Mutating an antibody Fv against an AsnC/Lrp protein

The target is the transcription regulator AsnC/Lrp ligand binding domain-containing protein from Heyndrickxia.

Target sequence: MKRLQEKGIIEGFSARVSPKAVGREVVAYMQVSEIKMSTYTEFEKWIVQVPEIVECHRLTGAVSYLLKAAVTSMDHLSKLIDRLTPYGNINTSIVLSSPVAFRCITPVPFEEKQKN

Starting Fv, numbered sequentially along each chain: VH: EVKLHQSGAELVNPGASVKISCKAPGYTPIRQYIEWVKQRPGHGLEWIGEIEIQEGTTNYNEKFKDKATFTADTSSNTAYMQLSSLTSDDSAVYYCAKDSIFYWGQGTTVTVSS VL: DIELTQSPSSMYASLGERVTITCKASQDISKLVNWFQQKPGKSPKTLIYHSKFLEDGVPSRFSGSGSGQDYSLIISSLEFEDMGIYYCLQSYSSPYTFGGGTKLELK

The two are predicted to dock like this:
């Protein structure tokens, strides 16, 4: 039993999987803007069922959502984009490399908190 | 393949209540919405509403707001719909569906006796 | 609420015939239309999502098209197993609403 997970400090456990090693050769970020619906909830209900989407974040500002997708090919990416266009304008950026692919979140040092 | 499994047929008296279950596959850490749909012979399909299993957030079609109550059990990944104050108009097949009505359960027949 | 008007309400068609079923929305629904087939005594089965995308395992004789308020389901060459009732659904706005259905019978 993980006490830190029960306290909400650790959100969960998972493996970091190489997209390339599992056949998802193309990784892209997609920005969704100008949402055509009066509510964002309908987009969110649909997007959670899309297995190609590995992250989806709602943002402040002109871009409403930032998505991370892992797909098998450029043709697969093109089809995914077409499935998204009913919701808004899609701006897609293909990942060329990831100099910092992942870094653990570190706590703010206790001594710095007390000085404020 | 997504499989939704519903509880069995119900024969009930007028004025009673019934509770229908819908078990979804239980492996996703992402939000899951279970939709409920009513079908009477000759009346087509009507959306009753939905529940998000993890947080228990509900959204009801106004037509059914006083008839249906949704609950969920996150540990079993099961959604429930309770129908109250049953009348003959509530005799129908009730479906659960997932992902904005993309995957369908097998249906649960509710028959309200006269 | 968004109304979906489905036409025809019923039809007879011959094997091999091209069949077209239409669904008209009371407002623009941005291609957020699903099509279902329901056989007697069975639950509905998804055929098409987002107006034109074919669900896995659905025969390629099925296709969908449309935009704005006007949508169509097309069966290019009718087969015996295609008999049943067809429904459209809009998922653009809550409450979700269905078309009235189209009963397709063999001539």
């Amino acid at each position: 039993m993980k006490r830190l997970q029960e306290k909400g400090i650790i959100e969960g456990f998972s493996a970091r999987v190489s997209p390339k090693a599992v056949g998802r050769e193309v990784v892209a970020y997609m920005q969704v803007s100008e949402i055509k619906m009066s509510t964002y909830t309908e987009f969110e209900k649909w997007i959670v069922q899309v297995p190609e989407i590995v992250e989806c974040h709602r943002l402040t500002g002109a871009v409403s959502y930032l998505l991370k997708a892992a797909v098998t090919s450029m043709d697969h990416l093109s089809k995914l984009i077409d499935r998204l266009t009913p919701y808004g304008n899609i701006n897609t950026s293909i990942v060329l490399s990831s100099p910092v692919a992942f870094r653990c979140i570190t706590p703010v040092p206790f001594e710095e908190k007390q000085k404020n | 393949e997504v499989k939704l499994h519903q509880s069995g047929a119900e024969l009930v008296n007028p004025g009673a209540s019934v509770k229908i279950s819908c078990k979804a596959p239980g492996y996703t850490p992402i939000r899951q919405y279970i939709e409920w749909v009513k079908q009477r012979p000759g009346h087509g399909l009507e959306w009753i509403g939905e529940i998000e299993i993890q947080e228990g957030t509900t959204n009801y079609n106004e037509k059914f707001k006083d008839k249906a109550t949704f609950t969920a059990d996150t540990s079993s990944n099961t959604a429930y719909m309770q129908l109250s104050s049953l009348t003959s108009d509530d005799s129908a097949v009730y479906y659960c569906a997932k992902d904005s009505i993309f995957y369908w359960g097998q249906g649960t027949t509710v028959t309200v006796s006269s | 609420d968004i109304e979906l008007t489905q036409s025809p309400s019923s039809m007879y068609a011959s094997l091999g015939e091209r069949v077209t079923i239409t669904c008209k929305a009371s407002q623009d629904i941005s291609k957020l239309v699903n099509w279902f087939q329901q056989k007697p005594g069975k639950s509905p089965k998804t055929l098409i999502y987002h107006s034109k995308f074919l669900e896995d395992g659905v025969p390629s004789r099925f296709s969908g098209s449309g935009s704005g308020q006007d949508y169509s389901l097309i069966i290019s060459s009718l087969e015996f197993e295609d008999m049943g009732i067809y429904y459209c659904l809009q998922s653009y706005s809550s409450p979700y609403t269905f078309g009235g259905g189209t009963k397709l019978e063999l001539k």

All structures and binding effects here come from computation, not measurement.

Problem 1. What does heavy Phe102→Glu, in CDR-H3, do to the starting template?

Solution. Predicted binding is about the same, and the template stays. The ring only grazes target Gln49 and the glutamate finds no lasting partner, so little is lost or gained.

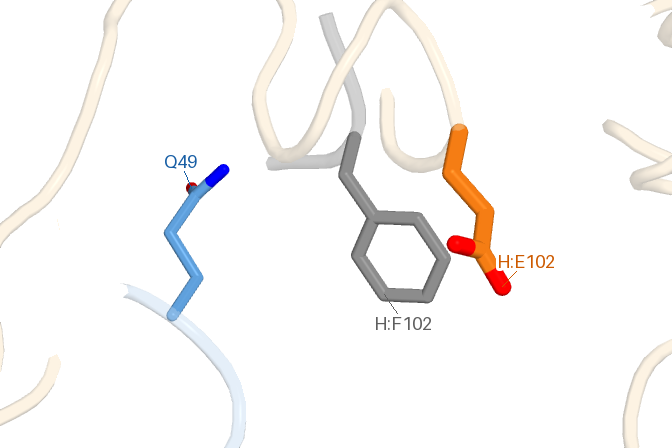
Heavy Phe102→Glu beside target Gln49, with the old side chain gray, the new one orange and the target blue. The close-ups each come from a single predicted structure, whose polar contacts are dashed; some don't hold up in repeat predictions, and the text doesn't count them.

Problem 2. How does light Leu32→Phe in CDR-L1 fare with light Tyr92→Pro and Ser94→Gly in CDR-L3?

Solution. The trio scores level with the template and is set aside. Phenylalanine keeps leucine's contact with target Tyr87 but not Pro86, while proline gives up tyrosine's hold on target Lys36 and Met37. New packing elsewhere on target Trp46 and Pro86 may compensate.

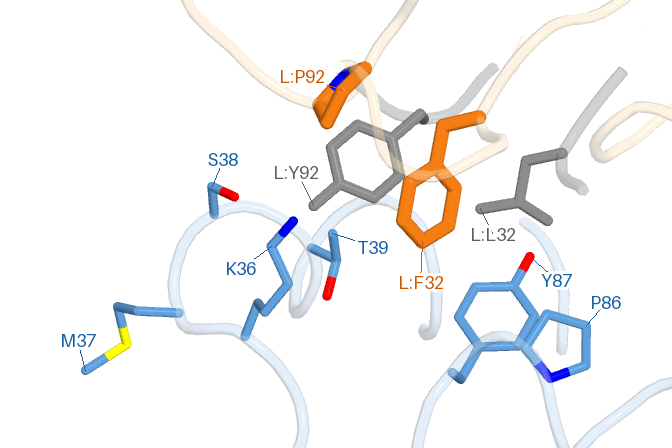
Light Leu32→Phe and Tyr92→Pro with target Lys36, Met37, Pro86 and Tyr87.

Problem 3. What follows from light Tyr49→Ile in the framework, light Phe53→Tyr in CDR-L2 and light Tyr92→Val?

Solution. The set is predicted to weaken binding and is dropped. Isoleucine scarcely reaches target Arg83, where tyrosine rested, and valine loses the hydrogen bond to the target Lys36 backbone and the packing against Met37. Shorter side chains may cover this surface poorly, though no mutation is isolated.

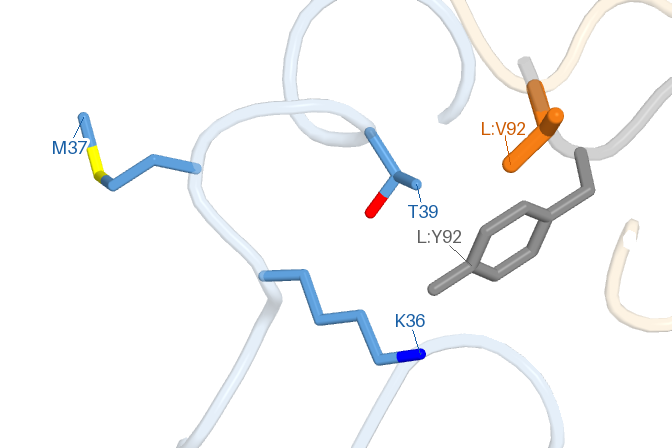
Light Tyr92→Val with target Lys36, Met37 and Thr39.

Problem 4. What is the effect of heavy Ile30→Thr in CDR-H1 with heavy Asp99→Ala in CDR-H3?

Solution. The pair roughly ties with the template, which stands. Packing against target Val48 and Gln49 is lost, but alanine keeps the hydrogen bond to Gln49, which uses the binder's backbone and so needs no aspartate.

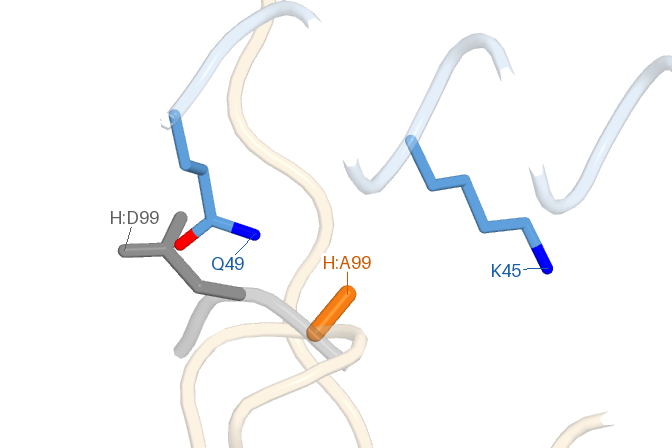
Heavy Asp99→Ala with target Lys45 and Gln49.

Problem 5. What does light Tyr92→Ser do alone?

Solution. It makes little predicted difference and is not kept. Serine loses the contacts with target Lys36 and Met37, but the binder shifts, bringing heavy Arg31 against target Val48 and heavy Tyr33 against target Gln49. These contacts may offset the loss.

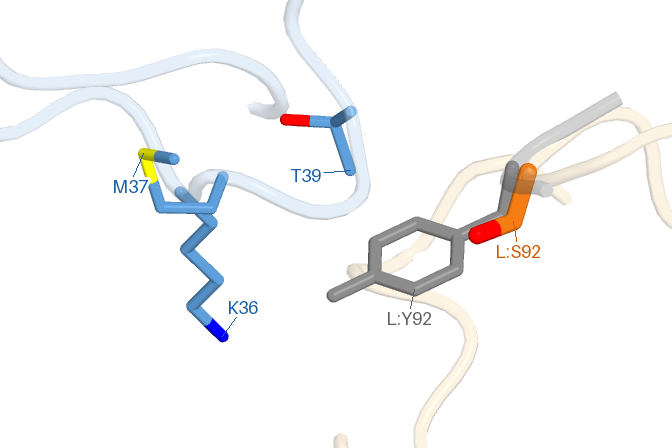
Light Tyr92→Ser with target Lys36, Met37 and Thr39.

Problem 6. How do light Ser30→Leu in CDR-L1 and light Ser94→Tyr compare with the template?

Solution. They score about even, leaving it unchanged. Leucine exchanges a hydrogen bond to the target Pro86 backbone for packing against target Lys36, and tyrosine bonds to target Lys45. Gains and losses seem to cancel.

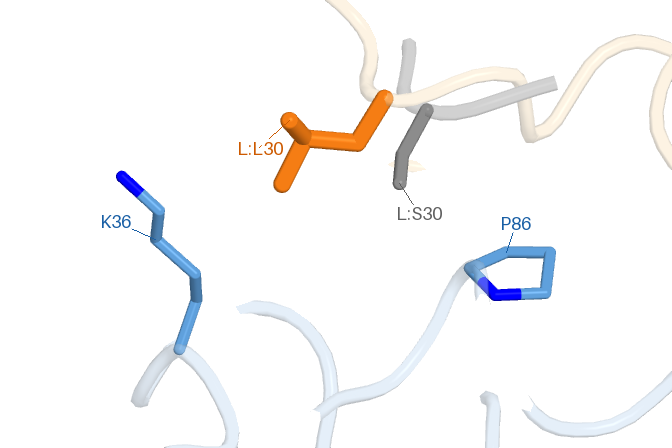
Light Ser30→Leu with target Lys36 and Pro86.

Problem 7. What happens with heavy Arg31→Lys in CDR-H1 and light Ser93→Gln in CDR-L3?

Solution. The pair scores above the template and replaces it. Lysine, like arginine, only brushes target Val48, while glutamine trades a faint touch on target Glu42 for one on Ser38. These contacts do not explain the gain.

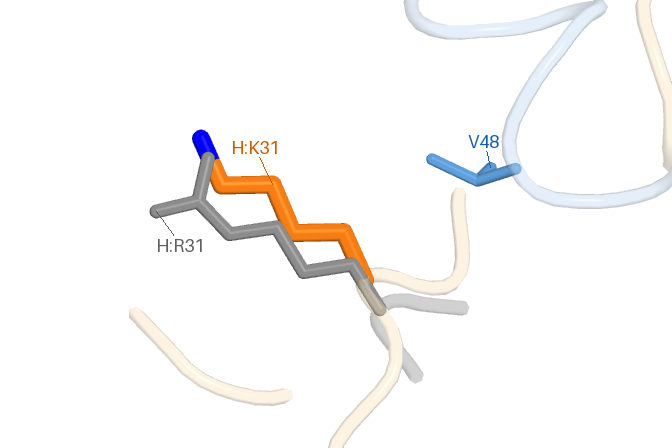
Heavy Arg31→Lys with target Val48.

Problem 8. What comes of light Leu32→Ile together with light Ser94→Ala and Tyr96→Phe in CDR-L3?

Solution. This trial scores below the template and is discarded. Isoleucine and alanine preserve their predecessors' contacts, but phenylalanine lacks the hydroxyl that bonded to target Glu42 and Lys45. Heavy Glu35 also loses its salt bridge to that lysine, so a disrupted polar network is a plausible cause.

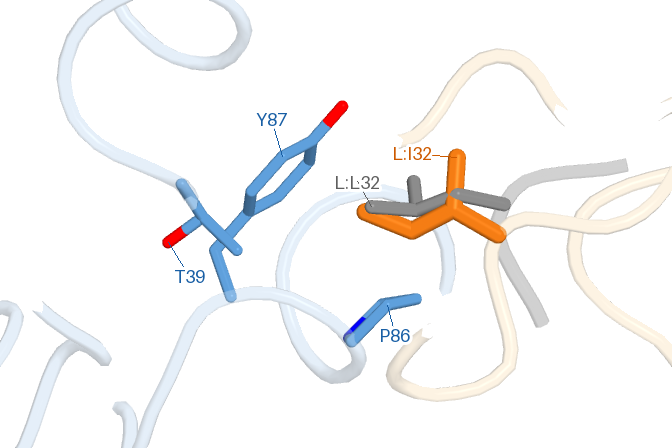
Light Leu32→Ile with target Thr39, Pro86 and Tyr87.

Problem 9. How does heavy Pro29→Tyr, in CDR-H1, fare?

Solution. It is predicted to strengthen binding and joins the template. Proline had no stable contact, whereas tyrosine lies against target Glu11 and hydrogen-bonds to the Gly12 backbone. Its length and polar tip probably suit this target loop. Heavy Tyr33 also gains a hydrogen bond to target Glu44.

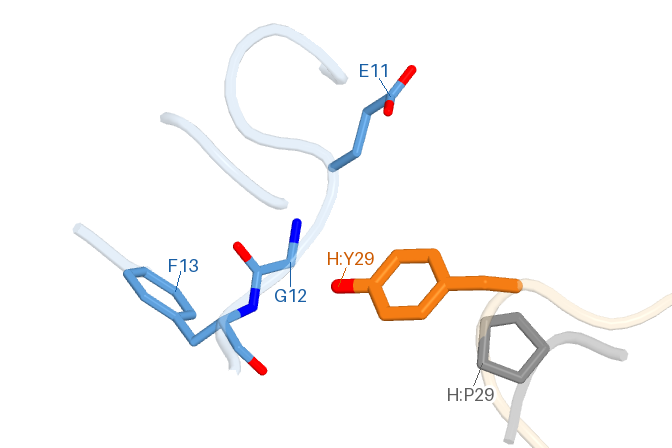
Heavy Pro29→Tyr with target Glu11, Gly12 and Phe13.

Problem 10. What does heavy Asp99→Gln do?

Solution. The variant scores far below the template and is dropped. Glutamine keeps aspartate's contacts with target Gln49, but heavy Tyr29 loses its packing on target Glu11, and heavy Lys31 and Tyr33 lose their bonds to target Glu44. Since alanine was tolerated in trial 4, extra length unsettling CDR-H1 is a likelier cause than lost charge.

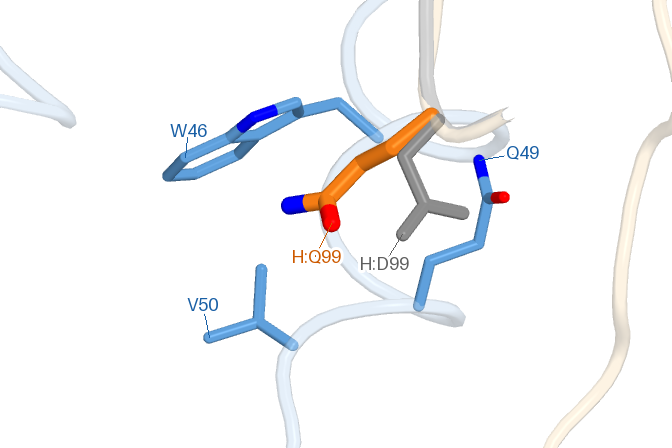
Heavy Asp99→Gln with target Trp46, Gln49 and Val50, the old binder laid onto the new pose.

Problem 11. What results from heavy Ile30→Phe, light Tyr49→Gln and, in CDR-L2, light His50→Arg?

Solution. Together they are predicted to weaken binding greatly, so the template stays. Phenylalanine still meets target Val48, but glutamine loses tyrosine's packing on target Trp46 and its bond to Arg83. The new arginine forfeits histidine's hydrogen bonds to target Arg83 and Tyr87 and puts a positive charge near Arg83. Repulsion may compound the lost bonds.

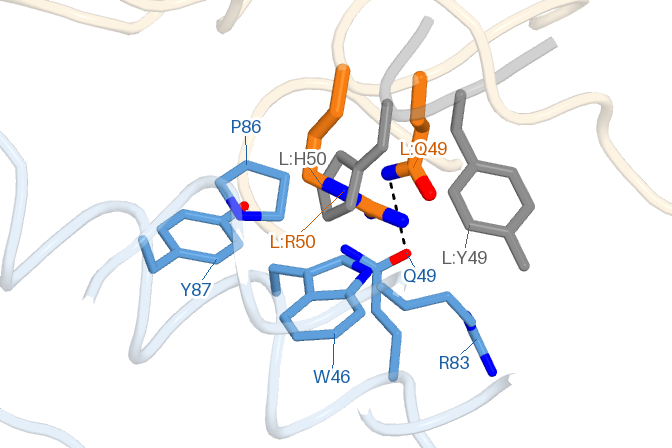
Light His50→Arg and Tyr49→Gln with target Trp46, Gln49, Arg83, Pro86 and Tyr87.

Problem 12. How does light Lys31→His in CDR-L1 fare with light Tyr49→Phe and Tyr96→Phe?

Solution. The set scores far below the template and is rejected. Its placement on the target is too uncertain to read new contacts. In the template, light Lys31 rests on target Pro86, and the two tyrosines bond to target Arg83 and Lys45. Losing their hydroxyls is a tentative explanation.

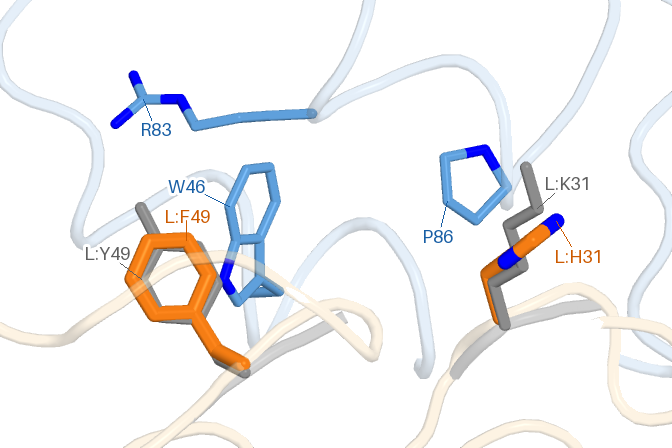
Light Tyr49→Phe and Lys31→His with target Trp46, Arg83 and Pro86, the variant laid onto the earlier design's pose.

Problem 13. What is the effect of heavy Ser100→Leu in CDR-H3 with light Phe53→Trp and Gln93→Ser?

Solution. Predicted binding weakens sharply, and none is kept. Tryptophan still covers target Asp82 and Arg83, light Ser93 stays peripheral, and leucine loses only glancing contacts. Elsewhere, heavy Tyr33 releases target Glu44 and light Ser94 loses a backbone bond to target Glu42. Added bulk may disturb the fit, but no single mutation can be blamed.

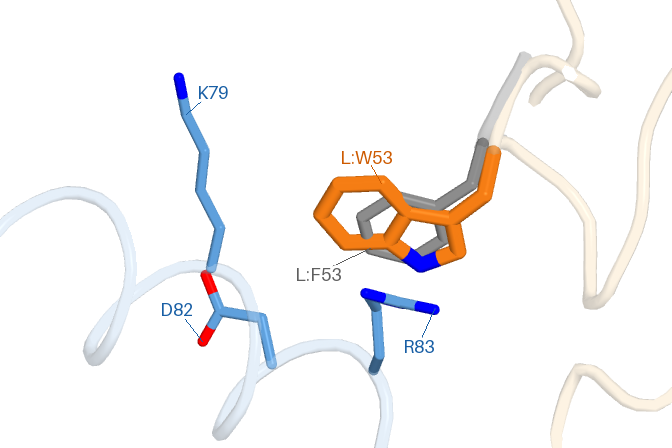
Light Phe53→Trp with target Lys79, Asp82 and Arg83.

Problem 14. What follows from heavy Asp99→Gly and Phe102→Glu with light Glu55→Lys in CDR-L2?

Solution. This combination scores above the template and takes its place. Both heavy positions give up packing on target Gln49, but the new glutamate hydrogen-bonds to target Trp46, and light Ser94 and Tyr96 gain bonds to target Glu42. Light position 55 has no persistent contact before or after. Heavy Phe102→Glu alone was neutral in trial 1, so any benefit from it probably depends on context, perhaps room left by glycine.

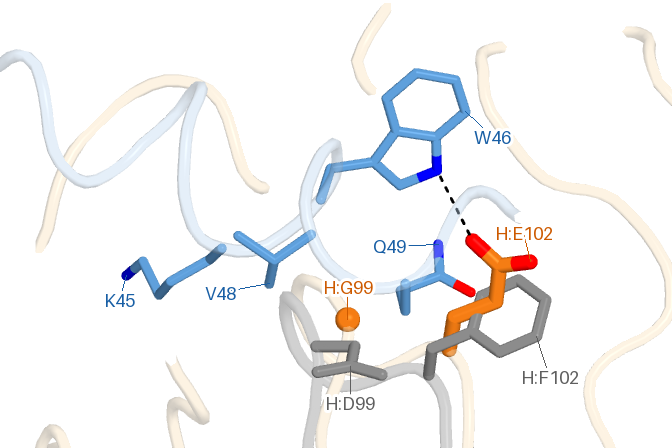
Heavy Asp99→Gly and Phe102→Glu with target Lys45, Trp46, Val48 and Gln49.

Problem 15. What does light Ser91→His, in CDR-L3, do?

Solution. Predicted binding hardly moves, and the template stands. Histidine, like serine, only skims target Glu42, adding a faint touch on Tyr87. Packing against target Pro86 passes from light His50 to light Lys31, apparently an even exchange.

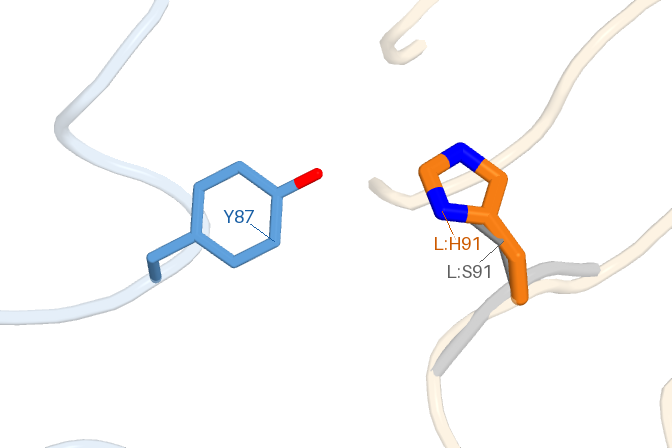
Light Ser91→His with target Tyr87.

The best design, from trial 14, scores far above the start and has a confidently predicted interface. It carries heavy Pro29→Tyr, Arg31→Lys, Asp99→Gly and Phe102→Glu, with light Glu55→Lys and Ser93→Gln.

Final sequence: VH: EVKLHQSGAELVNPGASVKISCKAPGYTYIKQYIEWVKQRPGHGLEWIGEIEIQEGTTNYNEKFKDKATFTADTSSNTAYMQLSSLTSDDSAVYYCAKGSIEYWGQGTTVTVSS VL: DIELTQSPSSMYASLGERVTITCKASQDISKLVNWFQQKPGKSPKTLIYHSKFLKDGVPSRFSGSGSGQDYSLIISSLEFEDMGIYYCLQSYQSPYTFGGGTKLELK

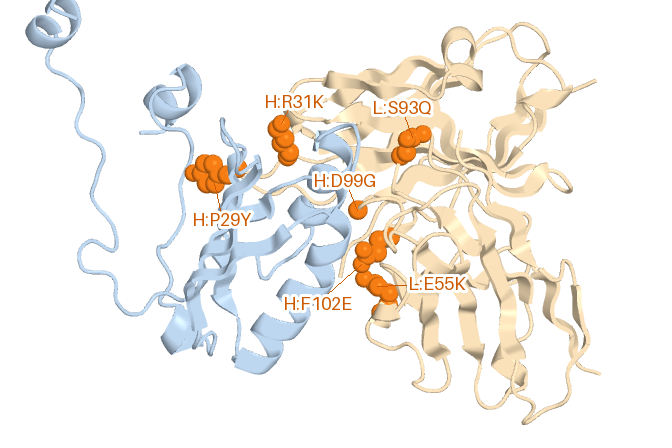
The final complex, with the target pale blue, the binder pale orange and side chains that differ from the start as orange spheres.

The predictions favor polar partners along the target helix bearing Lys45: acidic heavy Glu35 and Glu50 for that lysine, hydroxyls at light Ser94 and Tyr96 for target Glu42, and heavy Lys31 and Tyr33 for target Glu44. They also favor tyrosine at heavy 29, reaching the target loop from Glu11 to Phe13, the only gain traced to a single mutation. Around target Trp46, Arg83, Pro86 and Tyr87, they favor hydrogen-bonding rings at light Tyr49 and His50, flanked by nonpolar light Leu32 and Phe53.

Small residues appear acceptable at heavy 99, where glutamine is best avoided. Judging from combined mutations only, the predictions also discourage replacing light Tyr49 or Tyr96, placing arginine beside target Arg83, and enlarging heavy Ser100 and light Phe53 together.